Side-chain requirements of a minibinder for a YCII-related domain-containing protein

The target is a YCII-related domain-containing protein from Actinomycetota.

Target sequence: MATFLLSHHHTAVQCAPMFAAWRGFASPLRHRDALSSCPHGGHGLWWLVEAPDEAAALGQLPECVSRQTEVTRVRPFPIP

Starting binder sequence: GLSKKEKKAYKELYKLIEKNKDKILNSMEKSMGMSKKEAKKILKILLEDVKEAKMSEEMVEINIKSLKNQ

Folding the sequences together gives this model.
């Protein structure tokens, strides 16, 4: 198990359908907060997820969302 | 219960989605990688969610701004 940062970006016309794509999709990310720039005029969404690998991390997103999502393995790291 | 102002916002979003329907569908197919059948299904779900006020007020305002600024 590892921690991944999912970094998603969409266009203005994709905003509404991107959120609608979650309906009926089985994921632990549903009904939980993501970090979002959408309230501030952006089109980004970010999640921290636990998964065994990158494919499994992306699999927590609907396919159309995951296609516009970068995955990065991360962990907490001390800032001096 | 929605206020008169809140009901107006949902109606505005519904009209904006319909106005931009072809652009939304094209983007879903081209860059989101959806089939035409999948894109139409999600657009139908989206329109139903707006009509039935199942979308939060905050999401309604975000989507209105997004569609007006595209």
């Amino acid at each position: 198990m590892a921690t991944f940062l999912l970094s998603h970006h969409h266009t203005a016309v994709q905003c509404a359908p991107m959120f609608a794509a979650w309906r009926g999709f089985a994921s632990p990310l549903r009904h939980r907060d993501a970090l979002s720039s959408c309230p501030h005029g952006g089109h980004g969404l970010w999640w921290l997820v636990e998964a065994p690998d990158e494919a499994a991390a992306l699999g927590q997103l609907p396919e159309c969302v995951s296609r516009q999502t970068e995955v990065t393995r991360v962990r907490p790291f001390p800032i001096p | 219960g929605l206020s008169k102002k809140e009901k107006k916002a949902y109606k505005e979003l519904y009209k904006l989605i319909e106005k931009n329907k072809d652009k939304i569908l094209n983007s879903m197919e081209k860059s989101m990688g959806m089939s035409k059948k999948e894109a139409k299904k999600i657009l139908k779900i989206l329109l139903e969610d707006v009509k039935e006020a199942k979308m939060s007020e905050e999401m309604v305002e975000i989507n209105i701004k997004s569609l007006k600024n595209q």

All structures and binding outcomes described here are computed predictions, not laboratory measurements.

(1) Swapping E to R at position 38 and N to H at position 63 of the binder is predicted to improve binding. N63 hydrogen-bonds to the backbone of target A16, whereas H63 lies against target C15, A16 and F19. R38 only grazes target A21, so the ring's wider coverage is the likelier cause. This candidate becomes the current lead.

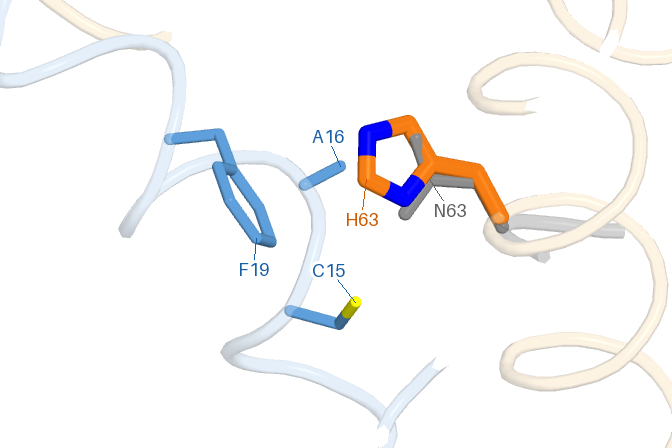
N to H at position 63, with the old side chain gray, the new one orange, and target C15, A16 and F19 blue. Only one of the repeated predictions is pictured each time, with dashes for its possible hydrogen bonds; the text counts only contacts that most of the models share.

(2) With M to Y at position 28 and S to N at position 31, the modelled interface deteriorates sharply. Y28 keeps methionine's contact with target P17 and also reaches target Q14, M18 and C64, while position 31 stays peripheral. Binder I42 loses target A20, suggesting that the bulky ring shifts the binder.

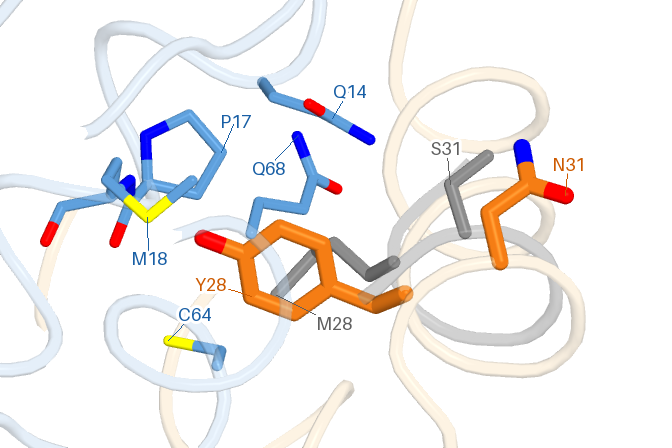
M to Y at position 28 and S to N at position 31, near target Q14, P17, M18 and C64.

(3) Changing I to V at position 24, L to P at position 46 and E to P at position 58 is predicted to be severely damaging. No reliable binding arrangement emerges. In the lead, I24 and L46 both meet target P17, and the prolines may disrupt the binder's second and third helices.

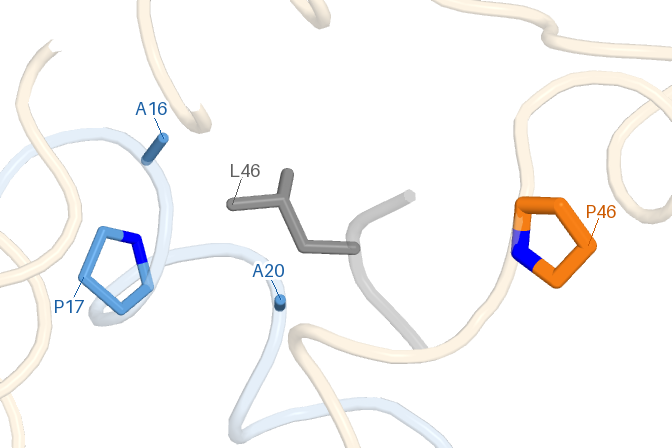
L to P at position 46, laid onto the earlier pose beside target A16, P17 and A20.

(4) Together, G to D at position 33, M to Y at position 59 and H to V at position 63 are predicted to diminish binding greatly. D33 gains a salt bridge with target R67, and Y59 hydrogen-bonds to the target backbone. However, V63 gives up target C15 and F19, and binder I42 leaves target A20 and A21. The lost packing may outweigh the polar gains.

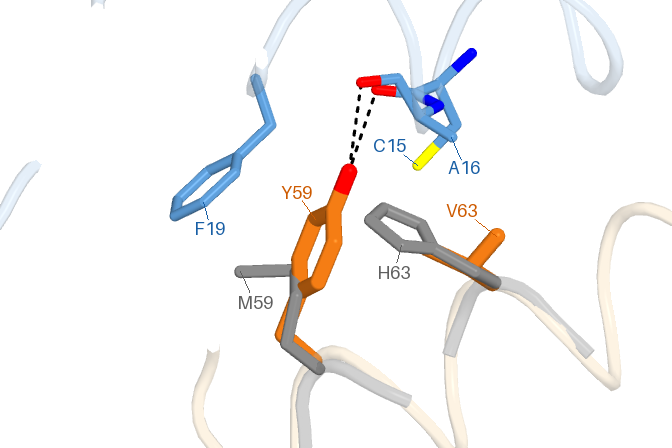
H to V at position 63 and M to Y at position 59, with target C15, A16 and F19.

(5) The candidate carrying S to F at position 27, S to E at position 31 and L to W at position 67 is predicted to impair binding severely. Its placement is too uncertain to assign contacts. Phenylalanine cannot reproduce serine's hydrogen bond to target Q14, and the two aromatic groups may crowd the interface.

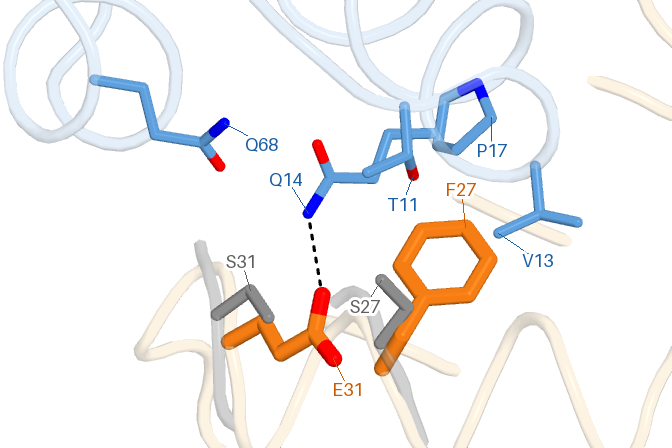
S to F at position 27 and S to E at position 31, near target V13, Q14 and Q68.

(6) Swapping S to A at position 27, M to L at position 34 and I to V at position 42 is predicted to boost binding greatly. A27 trades the hydrogen bond to target Q14 for packing against target V13, and L34 retains target C64. V42 keeps target P17 but releases A20 and A21, while binder M32 now reaches that proline too. More compact side chains may allow closer seating, though no swap is isolated. All three are carried forward.

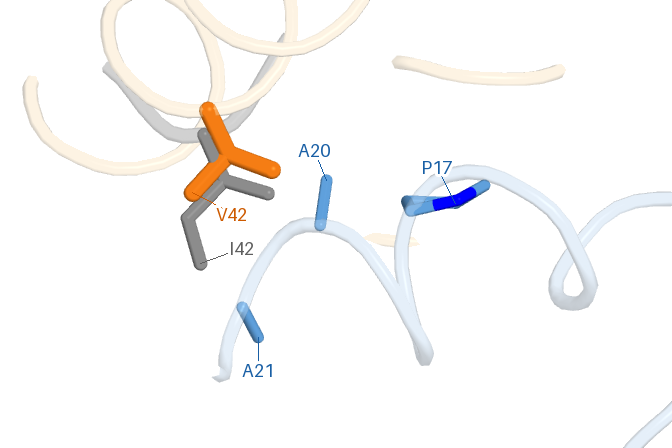
I to V at position 42, with target P17, A20 and A21.

(7) The modelled interface deteriorates with A to T at position 27, L to V at position 43 and H to F at position 63. T27 adds a hydrogen bond to target Q14, position 43 stays off the interface, and F63 meets the same target residues as histidine. The contacts do not explain the decline.

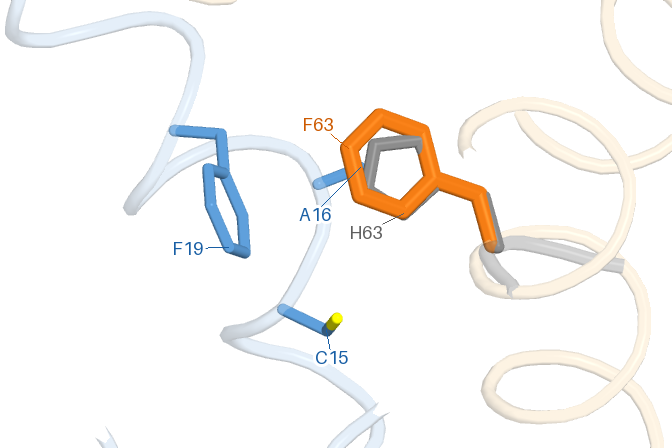
H to F at position 63, beside target C15, A16 and F19.

(8) Combining A to T at position 27, S to D at position 31 and I to V at position 62 is predicted to be advantageous. Threonine, with both a methyl and a hydroxyl, keeps alanine's contact with target V13 and hydrogen-bonds to target Q14. D31 remains peripheral, and V62 retains target C38 and P39. Because the previous candidate also has T27, that residue does not guarantee a gain. This becomes the current lead.

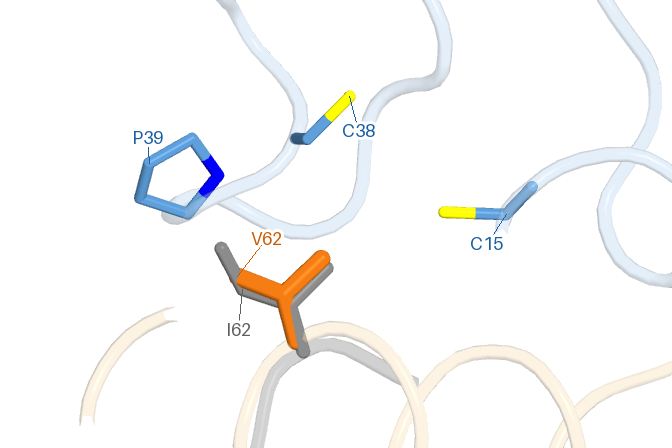
I to V at position 62, with target C15, C38 and P39.

(9) Changing M to W at position 32, M to V at position 59 and S to I at position 66 is predicted to be strongly deleterious. W32 adds hydrogen bonds to target R67 and Q68, and I66 reaches target H43. Yet V59 loses target F19 and binder L34 loses target C64, nonpolar contacts that may matter more.

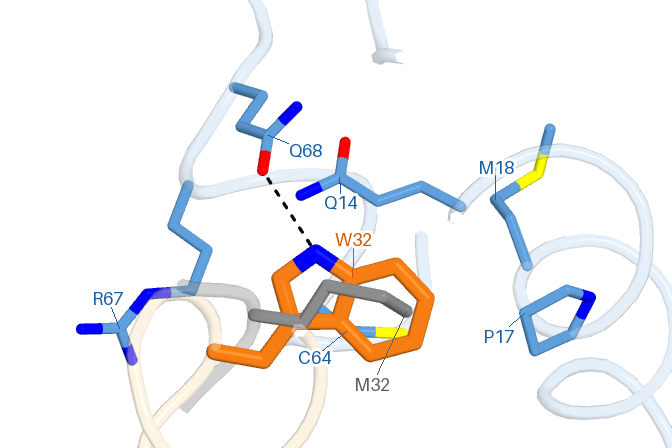
M to W at position 32, among target Q14, M18, C64, R67 and Q68.

(10) With K to I at position 23 and S to H at position 66, the modelled interface deteriorates markedly. I23 firms up a marginal contact with target V13. H66 leaves target A12, reaches target H43 and hydrogen-bonds to the backbone of target C38 and G42. These added contacts offer no clear explanation, although position 66 may suit a small residue.

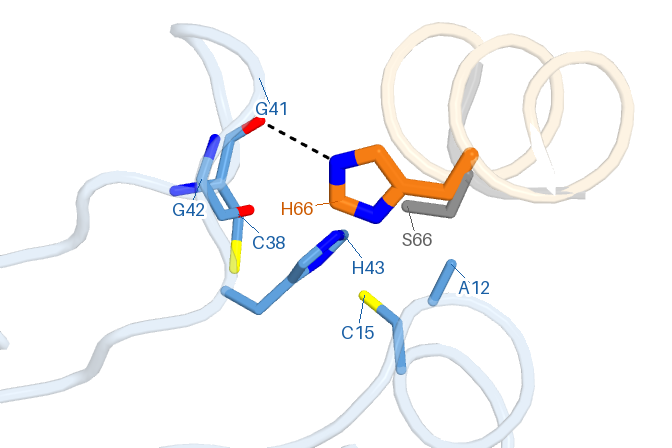
S to H at position 66, near target A12, C15, C38, G42 and H43.

(11) Swapping M to F at position 32, S to Y at position 66 and Q to A at position 70 is predicted to impair binding greatly. The complex cannot be modelled with confidence. Rigid rings may fit poorly where flexible M32 meets target Q14, P17, M18 and C64, and where small S66 meets target A12 and C15.

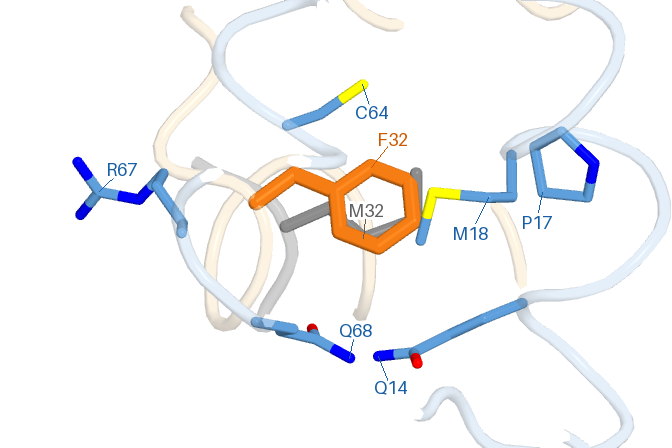
M to F at position 32, with target Q14, P17, M18 and C64.

(12) The set of R to V at position 38, I to Y at position 45 and H to I at position 63 is predicted to be highly damaging. V38 sheds only marginal contacts, and Y45 still rests on target R23. I63 keeps target A16 but loses C15 and F19, as valine does, suggesting that β-branched residues cannot span this patch.

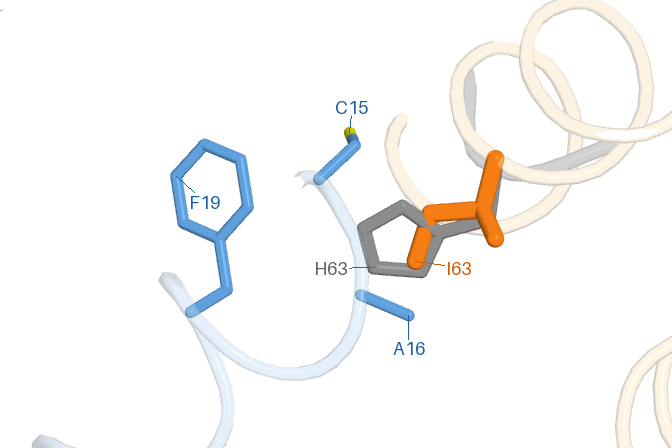
H to I at position 63, beside target C15, A16 and F19.

(13) Pairing V to I at position 62 with H to M at position 63 is predicted to diminish binding. Position 62 keeps its partners, while M63 holds target A16 and F19 but misses C15. That gap may contribute, as may the return to isoleucine.

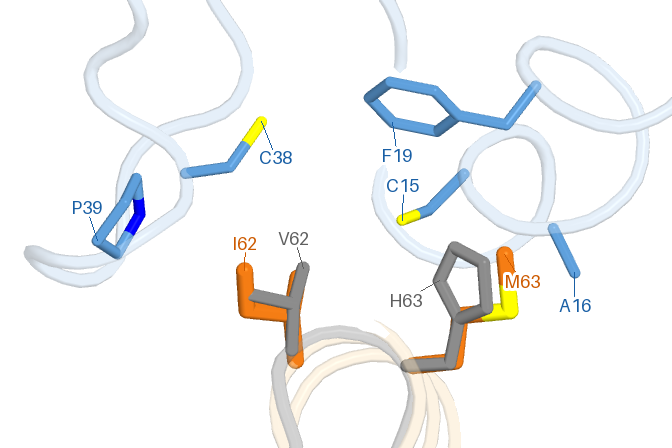
H to M at position 63 and V to I at position 62, near target C15, F19, C38 and P39.

(14) The modelled interface deteriorates substantially with T to S at position 27, V to I at position 62 and H to T at position 63. S27 still bonds to target Q14 but loses target V13. T63 merely brushes target C15 and A16, and binder S66 also loses that cysteine. Thinner packing on two binder helices is a plausible cause.

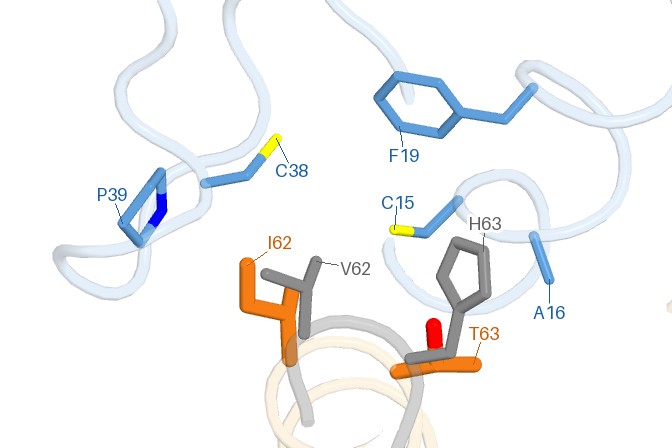
V to I at position 62 and H to T at position 63, with target C15, A16, C38 and P39.

(15) Changing K to Q at position 23, G to P at position 33 and L to Y at position 46 is predicted to be severely deleterious. No dependable pose results. Tyrosine may be too large for leucine's place against target A16, and proline may strain the binder loop near target R67.

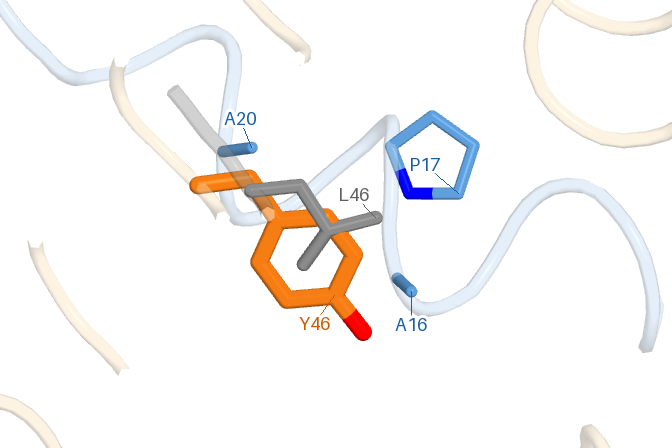
L to Y at position 46, near target A16, P17 and A20.

(16) Together, T to S at position 27, R to V at position 38 and D to E at position 49 are predicted to diminish binding sharply. E49 preserves the salt bridge to target R23. However, S27 loses target V13, V38 has no stable contact, and binder V42 leaves target A20, so reduced packing may again be responsible.

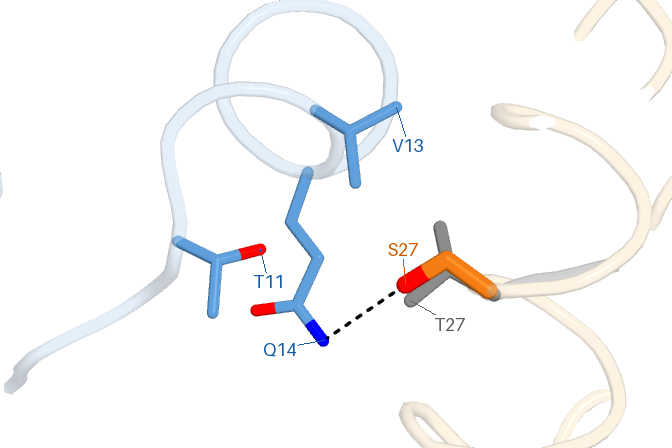
T to S at position 27, with target T11, V13 and Q14.

(17) Swapping M to H at position 32 and R to Y at position 38 is predicted to impair binding. H32 exchanges packing against target P17, M18 and C64 for hydrogen bonds to target Q14, R67 and Q68. Y38 reaches target E63 and C64, while binder T27 loses target V13 and Q14. The binder appears to shift into a less favorable position.

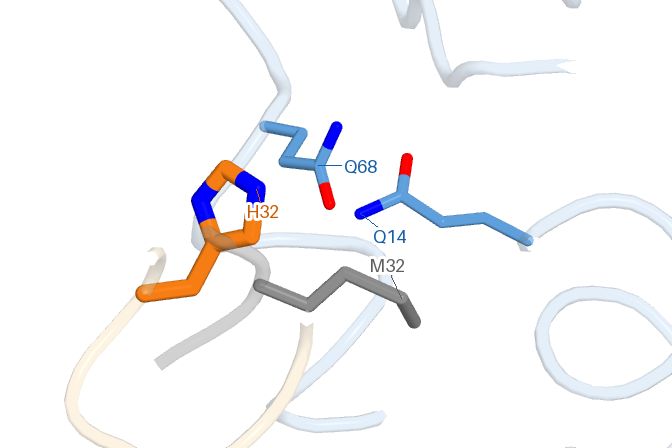
M to H at position 32, with the old binder laid onto the new pose beside target Q14 and Q68.

(18) The pair V to F at position 62 and H to N at position 63 is predicted to be damaging. N63 regains its backbone hydrogen bond to target A16 but cedes target C15 and F19 to F62, and binder S66 loses that cysteine. Covering this patch from the neighboring position seems not to replace histidine.

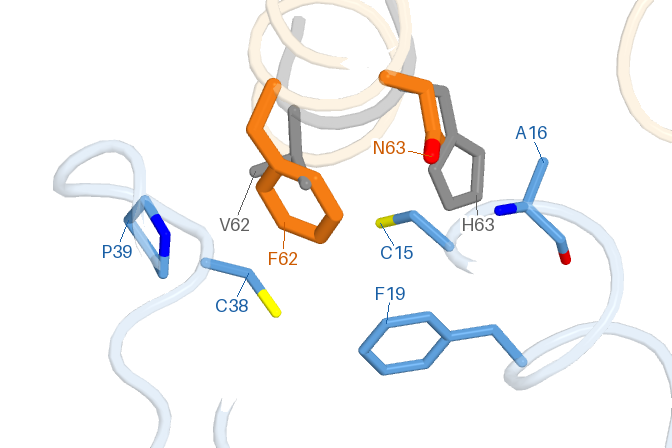
V to F at position 62 and H to N at position 63, near target C15, A16, F19 and C38.

(19) With I to M at position 24, T to A at position 27 and D to S at position 31, the modelled interface deteriorates. M24 adds target V13, and position 31 stays peripheral. A27 only skims target V13 and Q14, and binder V42 loses target A20, either of which may contribute.

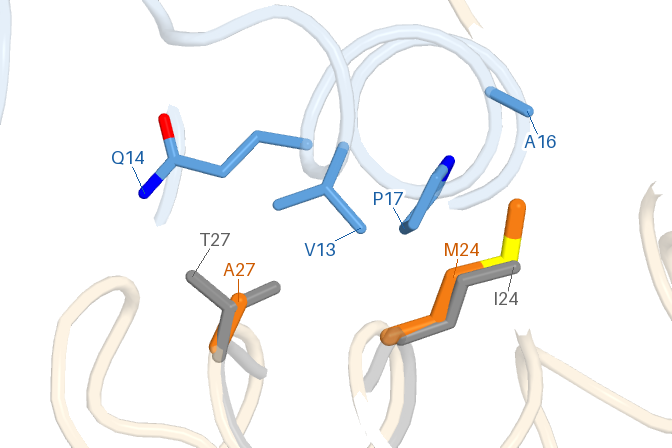
I to M at position 24 and T to A at position 27, with target V13, Q14 and P17.

The best design overall is candidate 8, which is predicted to bind far better than the starting binder. It accumulates the swaps of candidates 1, 6 and 8, giving T27, D31, L34, R38, V42, V62 and H63.

Final binder sequence: GLSKKEKKAYKELYKLIEKNKDKILNTMEKDMGLSKKRAKKVLKILLEDVKEAKMSEEMVEVHIKSLKNQ

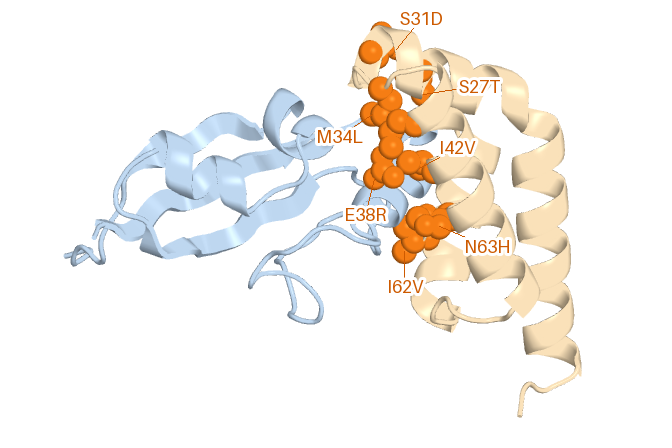
The final complex, with the target pale blue, the binder pale orange, and side chains that differ from the start as orange spheres.

The predictions favor compact, largely nonpolar packing around the target's helical stretch from A12 to A21. Binder I24, M28, M32 and V42 surround target P17, with flexible M32 and L34 also covering target C64. Aliphatic L46, M59 and V62 serve target A16, F19 and the C38–P39 loop respectively, while binder I45 and acidic D49 engage target R23. Binder position 63 fares best with histidine spanning target C15, A16 and F19. Small side chains appear to suit positions 27 and 66, with threonine bridging target V13 and Q14, and serine fitting against target A12 and C15.

The predictions disfavor candidates with new aromatic bulk at binder positions 27, 28, 32, 46 or 66, prolines in the helices or at position 33, or any tested replacement of H63. Extra hydrogen bonds and salt bridges do not reliably compensate for lost packing. Because every candidate combines swaps, these preferences for individual positions remain inferences.